The target is the phage head closure protein from Eubacteriales.

Target sequence: MRVSRLNHRVTIQRYAEYEDDHGISREGWVDLKTVWCSMNNLYGKEYWEAKQYSAENTIEFVIRYNACKDLSVNGYRLKQGNRLFNITSIDNVQYNNEMLKIKAIEVIA

Starting binder sequence: PDELADEFEELANFLDDDDDDYVWRLYMEIFEALERGASPAYIRLLLRRFREAIEEALRKRAAAAQ

Co-folded model of the target and the binder:
């Protein structure tokens, strides 16, 4: 099948300027939208390759191609509950515009 | 066999991440039924329900846009 298991939710955040309750310009991470996704750990060859760069804790998220317009590595990140993920790559090569693959590394405190 | 998967994929293109959980539960049930090779009759039943749910979701979104 050209579609994926979509059994998790993840929130896409954008780094943006906004106005607080007092009209003062602030900047920071704001929630853009929450989307259905799959989440998979790396394994096999991909895991070993990522480990060479200390990125073996990378998570692959799969979302619908049209779930978030203009999603990019810069200026966006993923949030799930208290878990935050910095995006490292997005596979924009879509046959029939079905799914988008996002690699992200969890921010560990 | 390929026809059922093709219909599922076609209907899935109309999903919205804000559609009701019922629609998304049907998506996952059909996905898993196809993955495990469930009977064509069962998958056709689920697809009919999914098409109806998608059509209702589209009507709700169209009404909200007016």
């Amino acid at each position: 099948m050209r579609v994926s298991r979509l059994n998790h939710r993840v929130t896409i955040q954008r780094y943006a300027e906004y106005e607080d309750d007092h009209g003062i310009s602030r900047e920071g991470w704001v929630d853009l939208k929450t989307v259905w996704c799959s989440m998979n750990n790396l394994y096999g060859k991909e895991y070993w390759e990522a480990k060479q760069y200390s990125a073996e804790n990378t998570i692959e998220f799969v979302i619908r191609y049209n779930a978030c317009k203009d999603l990019s590595v810069n200026g966006y990140r993923l949030k799930q509950g208290n878990r935050l993920f910095n995006i490292t790559s997005i596979d924009n090569v879509q046959y029939n515009n079905e799914m988008l693959k996002i690699k992200a590394i969890e921010v560990i405190a | 066999p390929d026809e059922l998967a093709d219909e599922f994929e076609e209907l899935a293109n109309f999903l919205d991440d804000d559609d009701d959980d019922y629609v998304w539960r049907l998506y996952m049930e059909i996905f898993e039924a196809l993955e495990r090779g469930a009977s064509p009759a069962y998958i056709r039943l689920l697809l009919r329900r999914f098409r109806e749910a998608i059509e209702e979701a589209l009507r709700k979104r169209a009404a909200a846009a007016q």

Every structure and every effect on binding described here is a computational prediction, not a measurement.

## Design 1

What does Leu15Met/Glu35Lys do to the starting binder?

Prediction: Computed binding drops sharply, and the starting binder remains the current lead. Its Leu15 backbone hydrogen-bonds to target Arg64, and Glu35, in helix 2, forms a salt bridge with target Arg5. The mutant cannot be placed reliably. Lysine may be repelled by Arg5, though the two mutations cannot be separated.

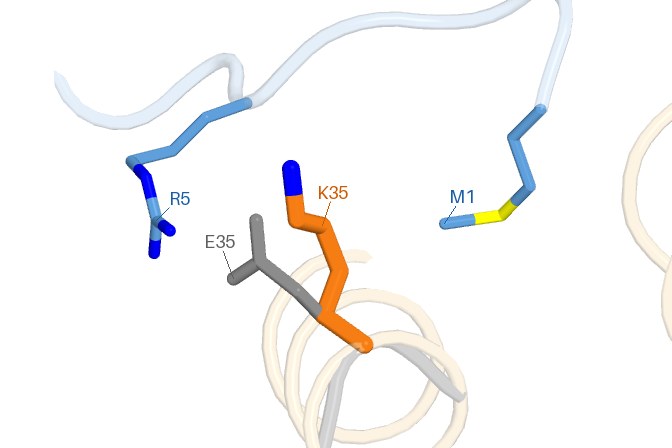
Glu35Lys is overlaid on the earlier pose, with the old side chain gray, the new one orange, and target Met1 and Arg5 blue. Here and below, any dashes link polar atoms that lie close in one sampled model; the discussion ignores those that don't recur across predictions.

## Design 2

How does the current lead respond to Asn13Gly/Tyr27Glu?

Prediction: The pair is expected to reduce affinity greatly and is dropped. Binder Asn13 only grazes target Glu98, but Tyr27 rests against target Leu6 and hydrogen-bonds to the Ser4 backbone. No dependable binding mode emerges afterward. Glutamate probably cannot replace the ring's nonpolar packing, and glycine may loosen helix 1.

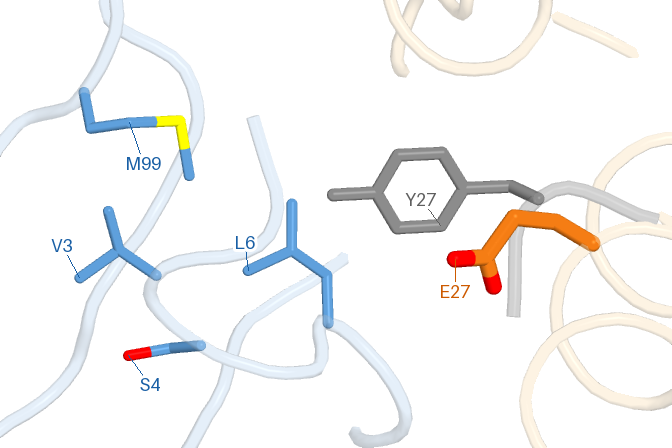
Tyr27Glu is shown with target Val3, Ser4, Leu6 and Met99.

## Design 3

What follows from Phe8Leu/Trp24Leu?

Prediction: Predicted binding is severely reduced, so the current lead stands. Binder Phe8, in helix 1, covers target Met1 and Val3, while Trp24, in helix 2, meets target Leu6 and Trp36. The mutant's position is uncertain. Leucine is still hydrophobic, but may lack the reach and flat surface these patches favor.

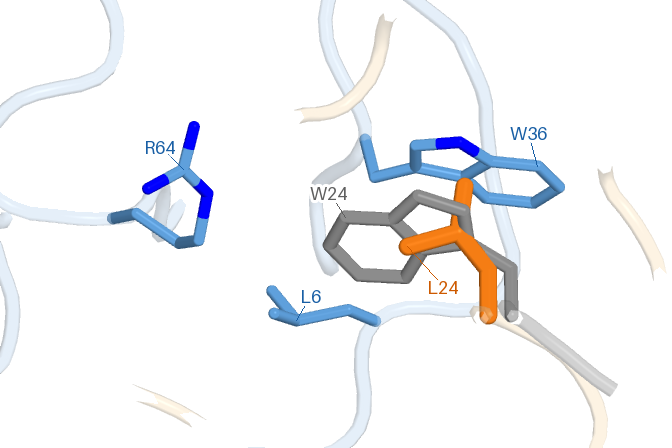
Trp24Leu is overlaid on the earlier pose beside target Leu6, Trp36 and Arg64.

## Design 4

How does Phe8Leu/Leu15Phe fare?

Prediction: It is predicted to destabilize the complex strongly and is not kept. Binder position 8 gives up the ring that met target Met1 and Val3, while loop position 15, whose backbone bonds to target Arg64, gains one. With no reliable structure, lost packing and a crowded loop are both only possibilities.

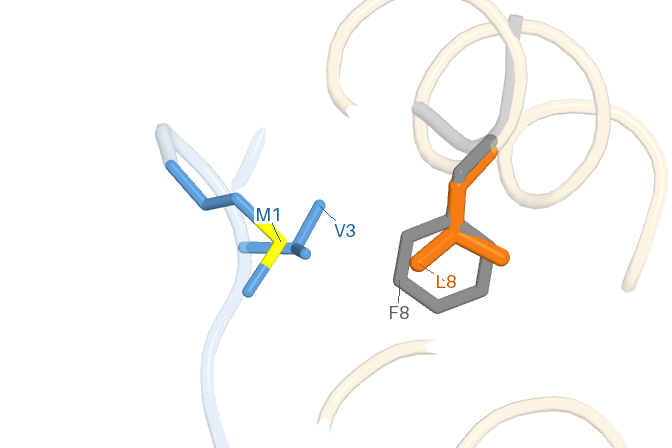
Phe8Leu is overlaid on the earlier pose beside target Met1 and Val3.

## Design 5

What is the effect of Glu9Val/Tyr42Glu?

Prediction: Computed binding goes down, and the current lead stays. Binder Glu9 forms a salt bridge with target Arg2 and hydrogen-bonds to its backbone. Valine still touches Arg2 and Val3 but makes neither bond, and binder positions 8 and 9 lose target Met1. A new bridge from binder Asp6 to Arg2 apparently does not compensate. Position 42, in helix 3, has no lasting target contact in either form.

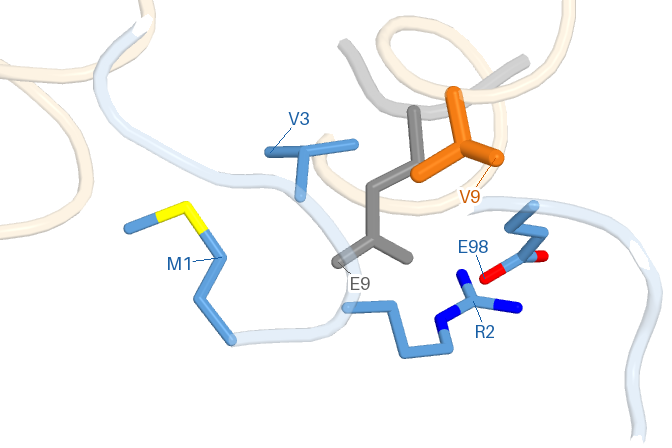
Glu9Val is shown with target Met1, Arg2, Val3 and Glu98.

## Design 6

What happens with Asp16Glu/Phe31Glu?

Prediction: The predicted effect is strongly negative, and both mutations are discarded. Binder Asp16 only brushes target Arg64, whereas Phe31 lies across target Met1, Val3, Ser4 and Arg5. The mutant finds no convincing placement, perhaps because a carboxylate is costly to bury where the ring sat.

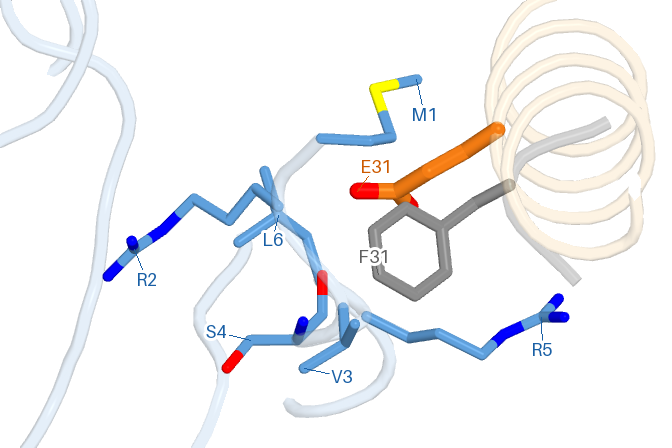
Phe31Glu is shown with target residues Met1 through Leu6.

## Design 7

How does Asp17Trp/Leu34Ala compare with the current lead?

Prediction: Predicted binding is greatly reduced, so neither mutation is kept. Binder Asp17, in the loop, pairs with target Arg64, nestles against Val35 and Trp36, and hydrogen-bonds to Arg9 and the Trp36 backbone. Binder Leu34 touches target Met1. The new contacts are uncertain, but bulky tryptophan cannot form the salt bridge, and alanine offers Met1 less surface.

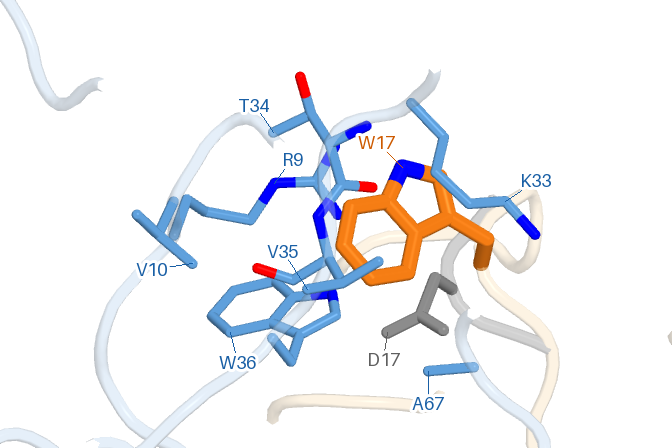
Asp17Trp is overlaid on the earlier pose near target Arg9, Val35 and Trp36.

## Design 8

What does Glu9Leu/Glu35Met do?

Prediction: Computed binding falls steeply, leaving the current lead in place. The two binder glutamates pair with target Arg2 and Arg5, respectively. Nonpolar replacements cannot balance those positive charges, which may explain why no trustworthy complex emerges.

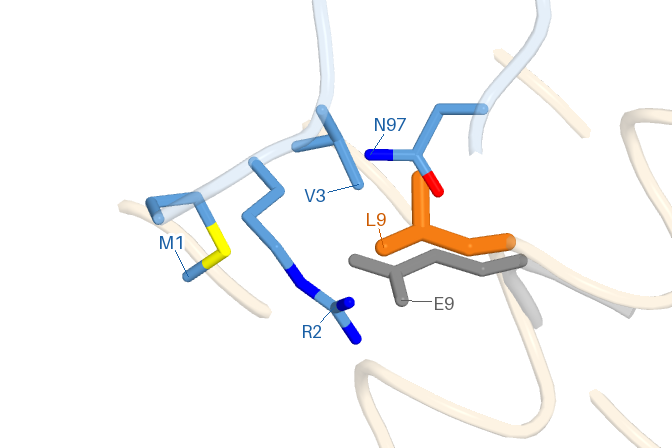
Glu9Leu is shown with target Met1, Arg2, Val3 and Asn97.

## Design 9

What follows from Asp21Pro/Trp24Phe?

Prediction: Predicted binding is improved, and this design becomes the current lead. Binder Asp21 hardly reached target Trp36, but proline sits against it, and Phe24 preserves the contacts with target Leu6 and Trp36. Proline may also steady the start of helix 2, though neither mutation is tested alone.

The binder shifts as well. Its Leu15 and Tyr27 gain packing against target Arg64, and its Asp18 pairs with target Arg9. Binder Phe8 leaves target Met1 and Val3, Glu9 loses its bond to the target Arg2 backbone, and Phe31 now lies against target Glu98 and Met99.

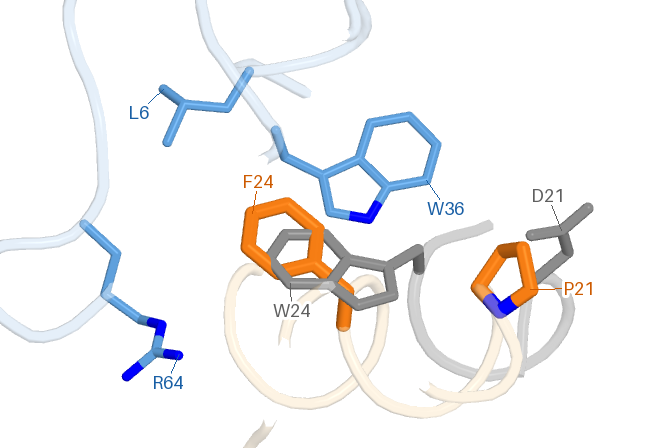
Asp21Pro/Trp24Phe is shown with target Leu6, Trp36 and Arg64.

## Design 10

How does this lead respond to Glu29Asp/Phe31Asn?

Prediction: The pair is expected to reduce affinity sharply and is dropped. Binder position 29 gains a salt bridge to target Arg5, but Asn31 loses the ring's contacts with target Glu98 and Met99. Binder Met28 also leaves Met99, and binder Glu9 approaches the like-charged Glu98. These changes may contribute, but the cause is not isolated.

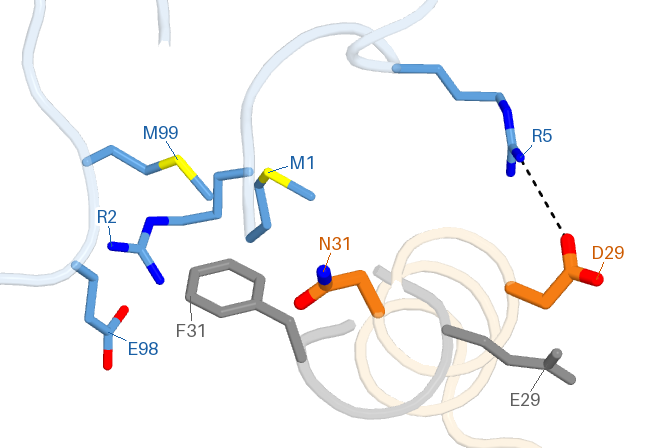
Glu29Asp/Phe31Asn is shown with target Met1, Arg2, Arg5, Glu98 and Met99.

## Design 11

What is the effect of Leu15Tyr/Arg36Val?

Prediction: Computed binding goes far down, and the current lead stays. Binder Leu15 meets target Arg64 through both packing and a backbone hydrogen bond, while binder Arg36 only skims target Arg2. The mutant has no reliable placement. As in design 4, a ring at position 15 may crowd the loop, and valine is also a poor helix former.

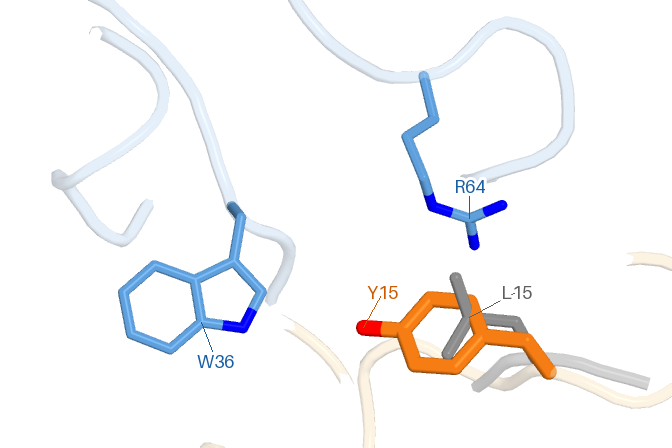
Leu15Tyr is shown with target Trp36 and Arg64.

## Design 12

What does Leu15Met/Glu35Lys do on the current lead?

Prediction: Predicted binding is essentially unchanged, and the pair is not adopted. Binder Met15 keeps both interactions with target Arg64, Lys35 grazes target Tyr95, and Asn13 gains a hydrogen bond to target Asn66. Unlike in design 1, Glu35 has no steady salt bridge to lose in this pose, which may explain why the same mutations are now tolerated.

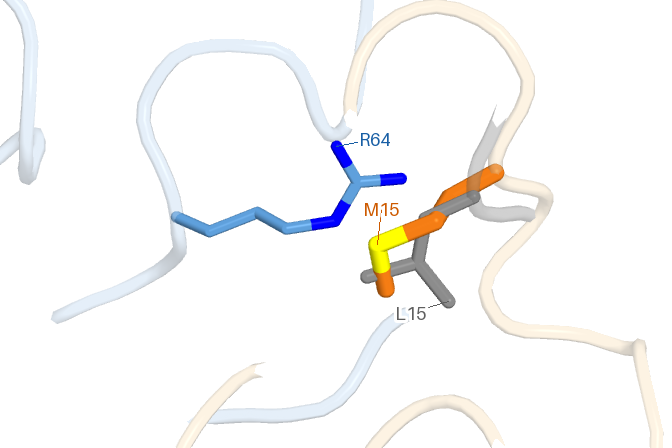
Leu15Met is shown with target Arg64.

## Design 13

How does Asp16Glu/Arg25Asp fare?

Prediction: It is predicted to destabilize the complex severely and is discarded. Binder Asp16 has only fleeting contact with target Lys33 and Arg64, as does binder Arg25 with target Ser4, yet the mutant cannot be positioned with confidence. The contacts do not explain this result.

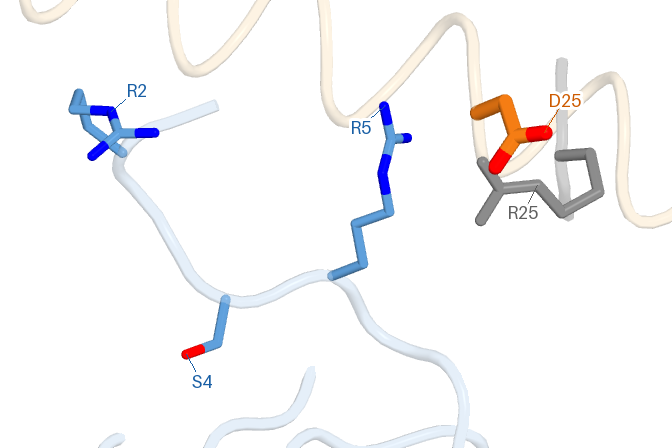
Arg25Asp is shown with target Arg2, Ser4 and Arg5.

## Design 14

What happens with Asp18Glu/Phe31Ala?

Prediction: Computed binding stays about level, so the current lead is retained. Binder position 18 trades its salt bridge with target Arg9 for packing against Lys33 and a bond to the Thr34 backbone, and binder Asp16 pairs with Lys33. Ala31 loses target Glu98 and Met99, with the same changes at binder Glu9 and Met28 as in design 10. Either the loop's gains offset these losses, or the ring matters little in this pose.

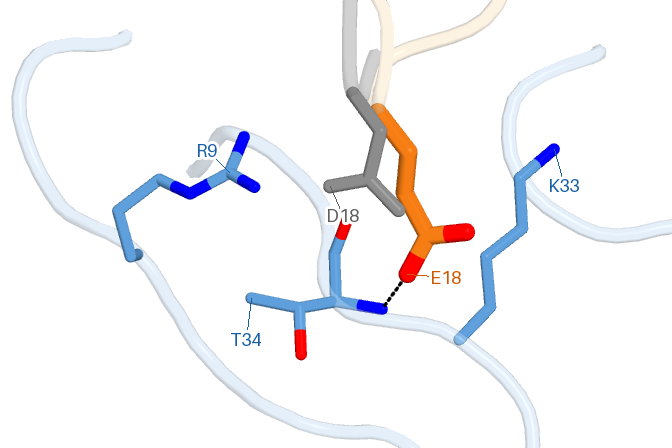
Asp18Glu is shown with target Arg9, Lys33 and Thr34.

## Design 15

How does Asn13Arg/Phe31Tyr compare with the current lead?

Prediction: The pair is expected to enhance affinity and is carried into a new lead. Binder Asn13 scarcely met target Asn66, whereas arginine forms a salt bridge with target Glu98, despite lying near target Arg2. The pose shifts, returning the ring at position 31 from target Glu98 and Met99 to Met1, Val3, Ser4 and Arg5.

Binder Phe8 regains target Met1 and Val3, and Glu9 its bond to the target Arg2 backbone. These gains seem to outweigh three lost binder-to-target links: the Asp17 backbone to Trp36, Asp18 to Arg9, and Tyr27 to Arg64.

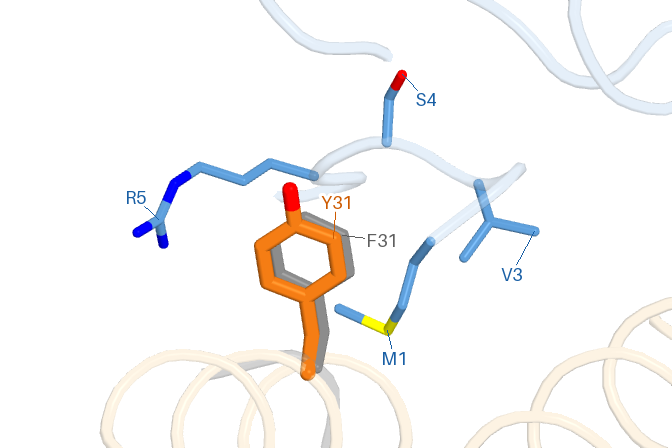
Phe31Tyr is shown with the old binder overlaid on the new pose, beside target Met1, Val3, Ser4 and Arg5.

## Design 16

What follows from Asp17Asn/Leu34Gln?

Prediction: The predicted effect is heavily negative, and the current lead stands. No dependable complex is obtained. Asparagine preserves the shape of binder Asp17 but not the charge that pairs with target Arg64, while glutamine puts a polar group where Leu34 met target Met1. Either could be responsible.

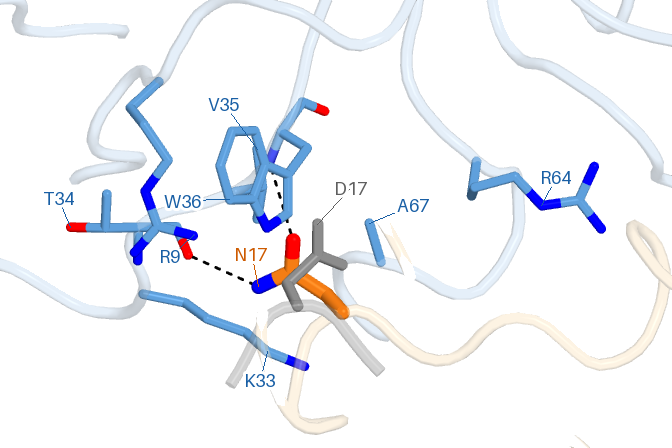
Asp17Asn is shown near target Arg9, Val35, Trp36 and Arg64.

## Design 17

What does Asp17Arg/Tyr27Ser do?

Prediction: Predicted binding is drastically reduced, and the pair is dropped. The mutant's placement is unresolved, but arginine at binder position 17 would probably repel target Arg64, the aspartate's partner. Serine also seems too short to replace Tyr27 against target Val3, Leu6 and the Ser4 backbone.

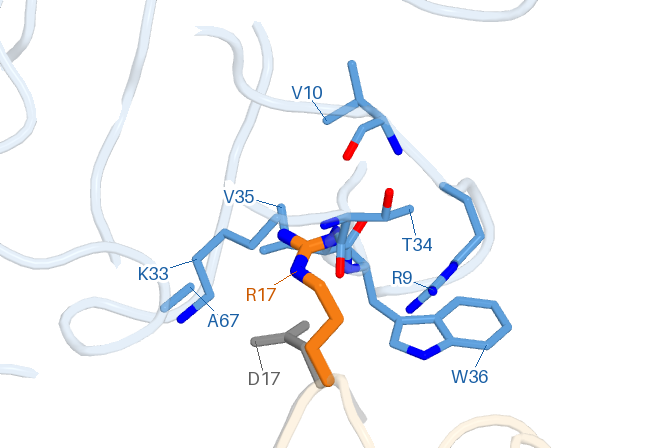
Asp17Arg is overlaid on the earlier pose near target Arg9, Val35 and Trp36.

## Design 18

What is the effect of Arg13Met/Phe24Tyr?

Prediction: The predicted effect is roughly neutral, and the current lead is kept. Binder Met13 loses both the salt bridge to target Glu98 and the like-charge encounter with target Arg2, which may cancel out. Tyr24 contacts target Leu6 and Trp36 just as phenylalanine does.

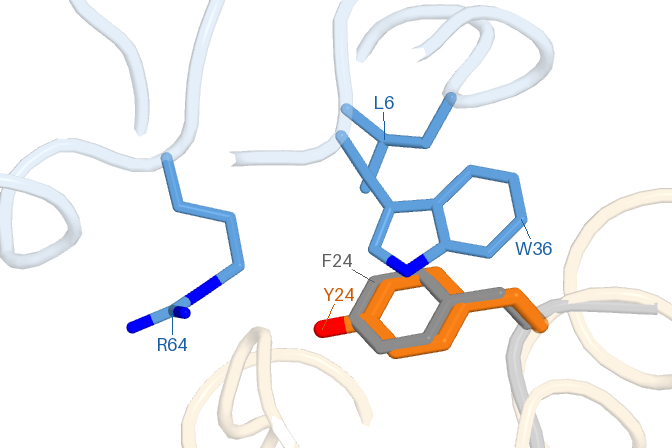
Phe24Tyr is shown with target Leu6, Trp36 and Arg64.

## The final design and the target's preferences

Design 15 is the best overall. It carries Asn13Arg/Asp21Pro/Trp24Phe/Phe31Tyr, with a confidently modelled interface and predicted binding greatly improved over the start.

Final sequence: PDELADEFEELARFLDDDDDPYVFRLYMEIYEALERGASPAYIRLLLRRFREAIEEALRKRAAAAQ

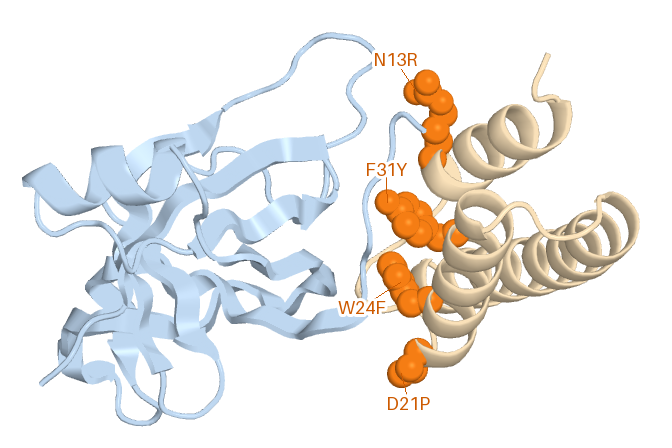
The final complex shows the target in pale blue and the binder in pale orange, with side chains that differ from the start as orange spheres.

The predictions favor aromatic and hydrophobic cover for the target's N-terminal stretch, Met1 to Leu6, supplied by binder Phe8, Tyr27, Met28, Tyr31 and Leu34. They also favor a ring at binder position 24 against target Leu6 and Trp36, where tryptophan, phenylalanine and tyrosine all fit. Pro21 and Arg13 each arrive in a favorable pair, though Arg13 appears replaceable.

Around this core, the predictions favor acids facing the target's arginines: binder Glu9 for Arg2, Glu32 and Glu35 for Arg5, and Asp17 for Arg64. Leucine or, in at least one pose, methionine suits loop position 15.

They disfavor designs that neutralize or reverse the engaged acids at positions 9, 17 and 35, remove the rings at 8, 24 or 27, add a ring at 15, or put glutamate or asparagine at 31. These preferences are inferred from paired mutations, and they can change when the binder shifts on the target.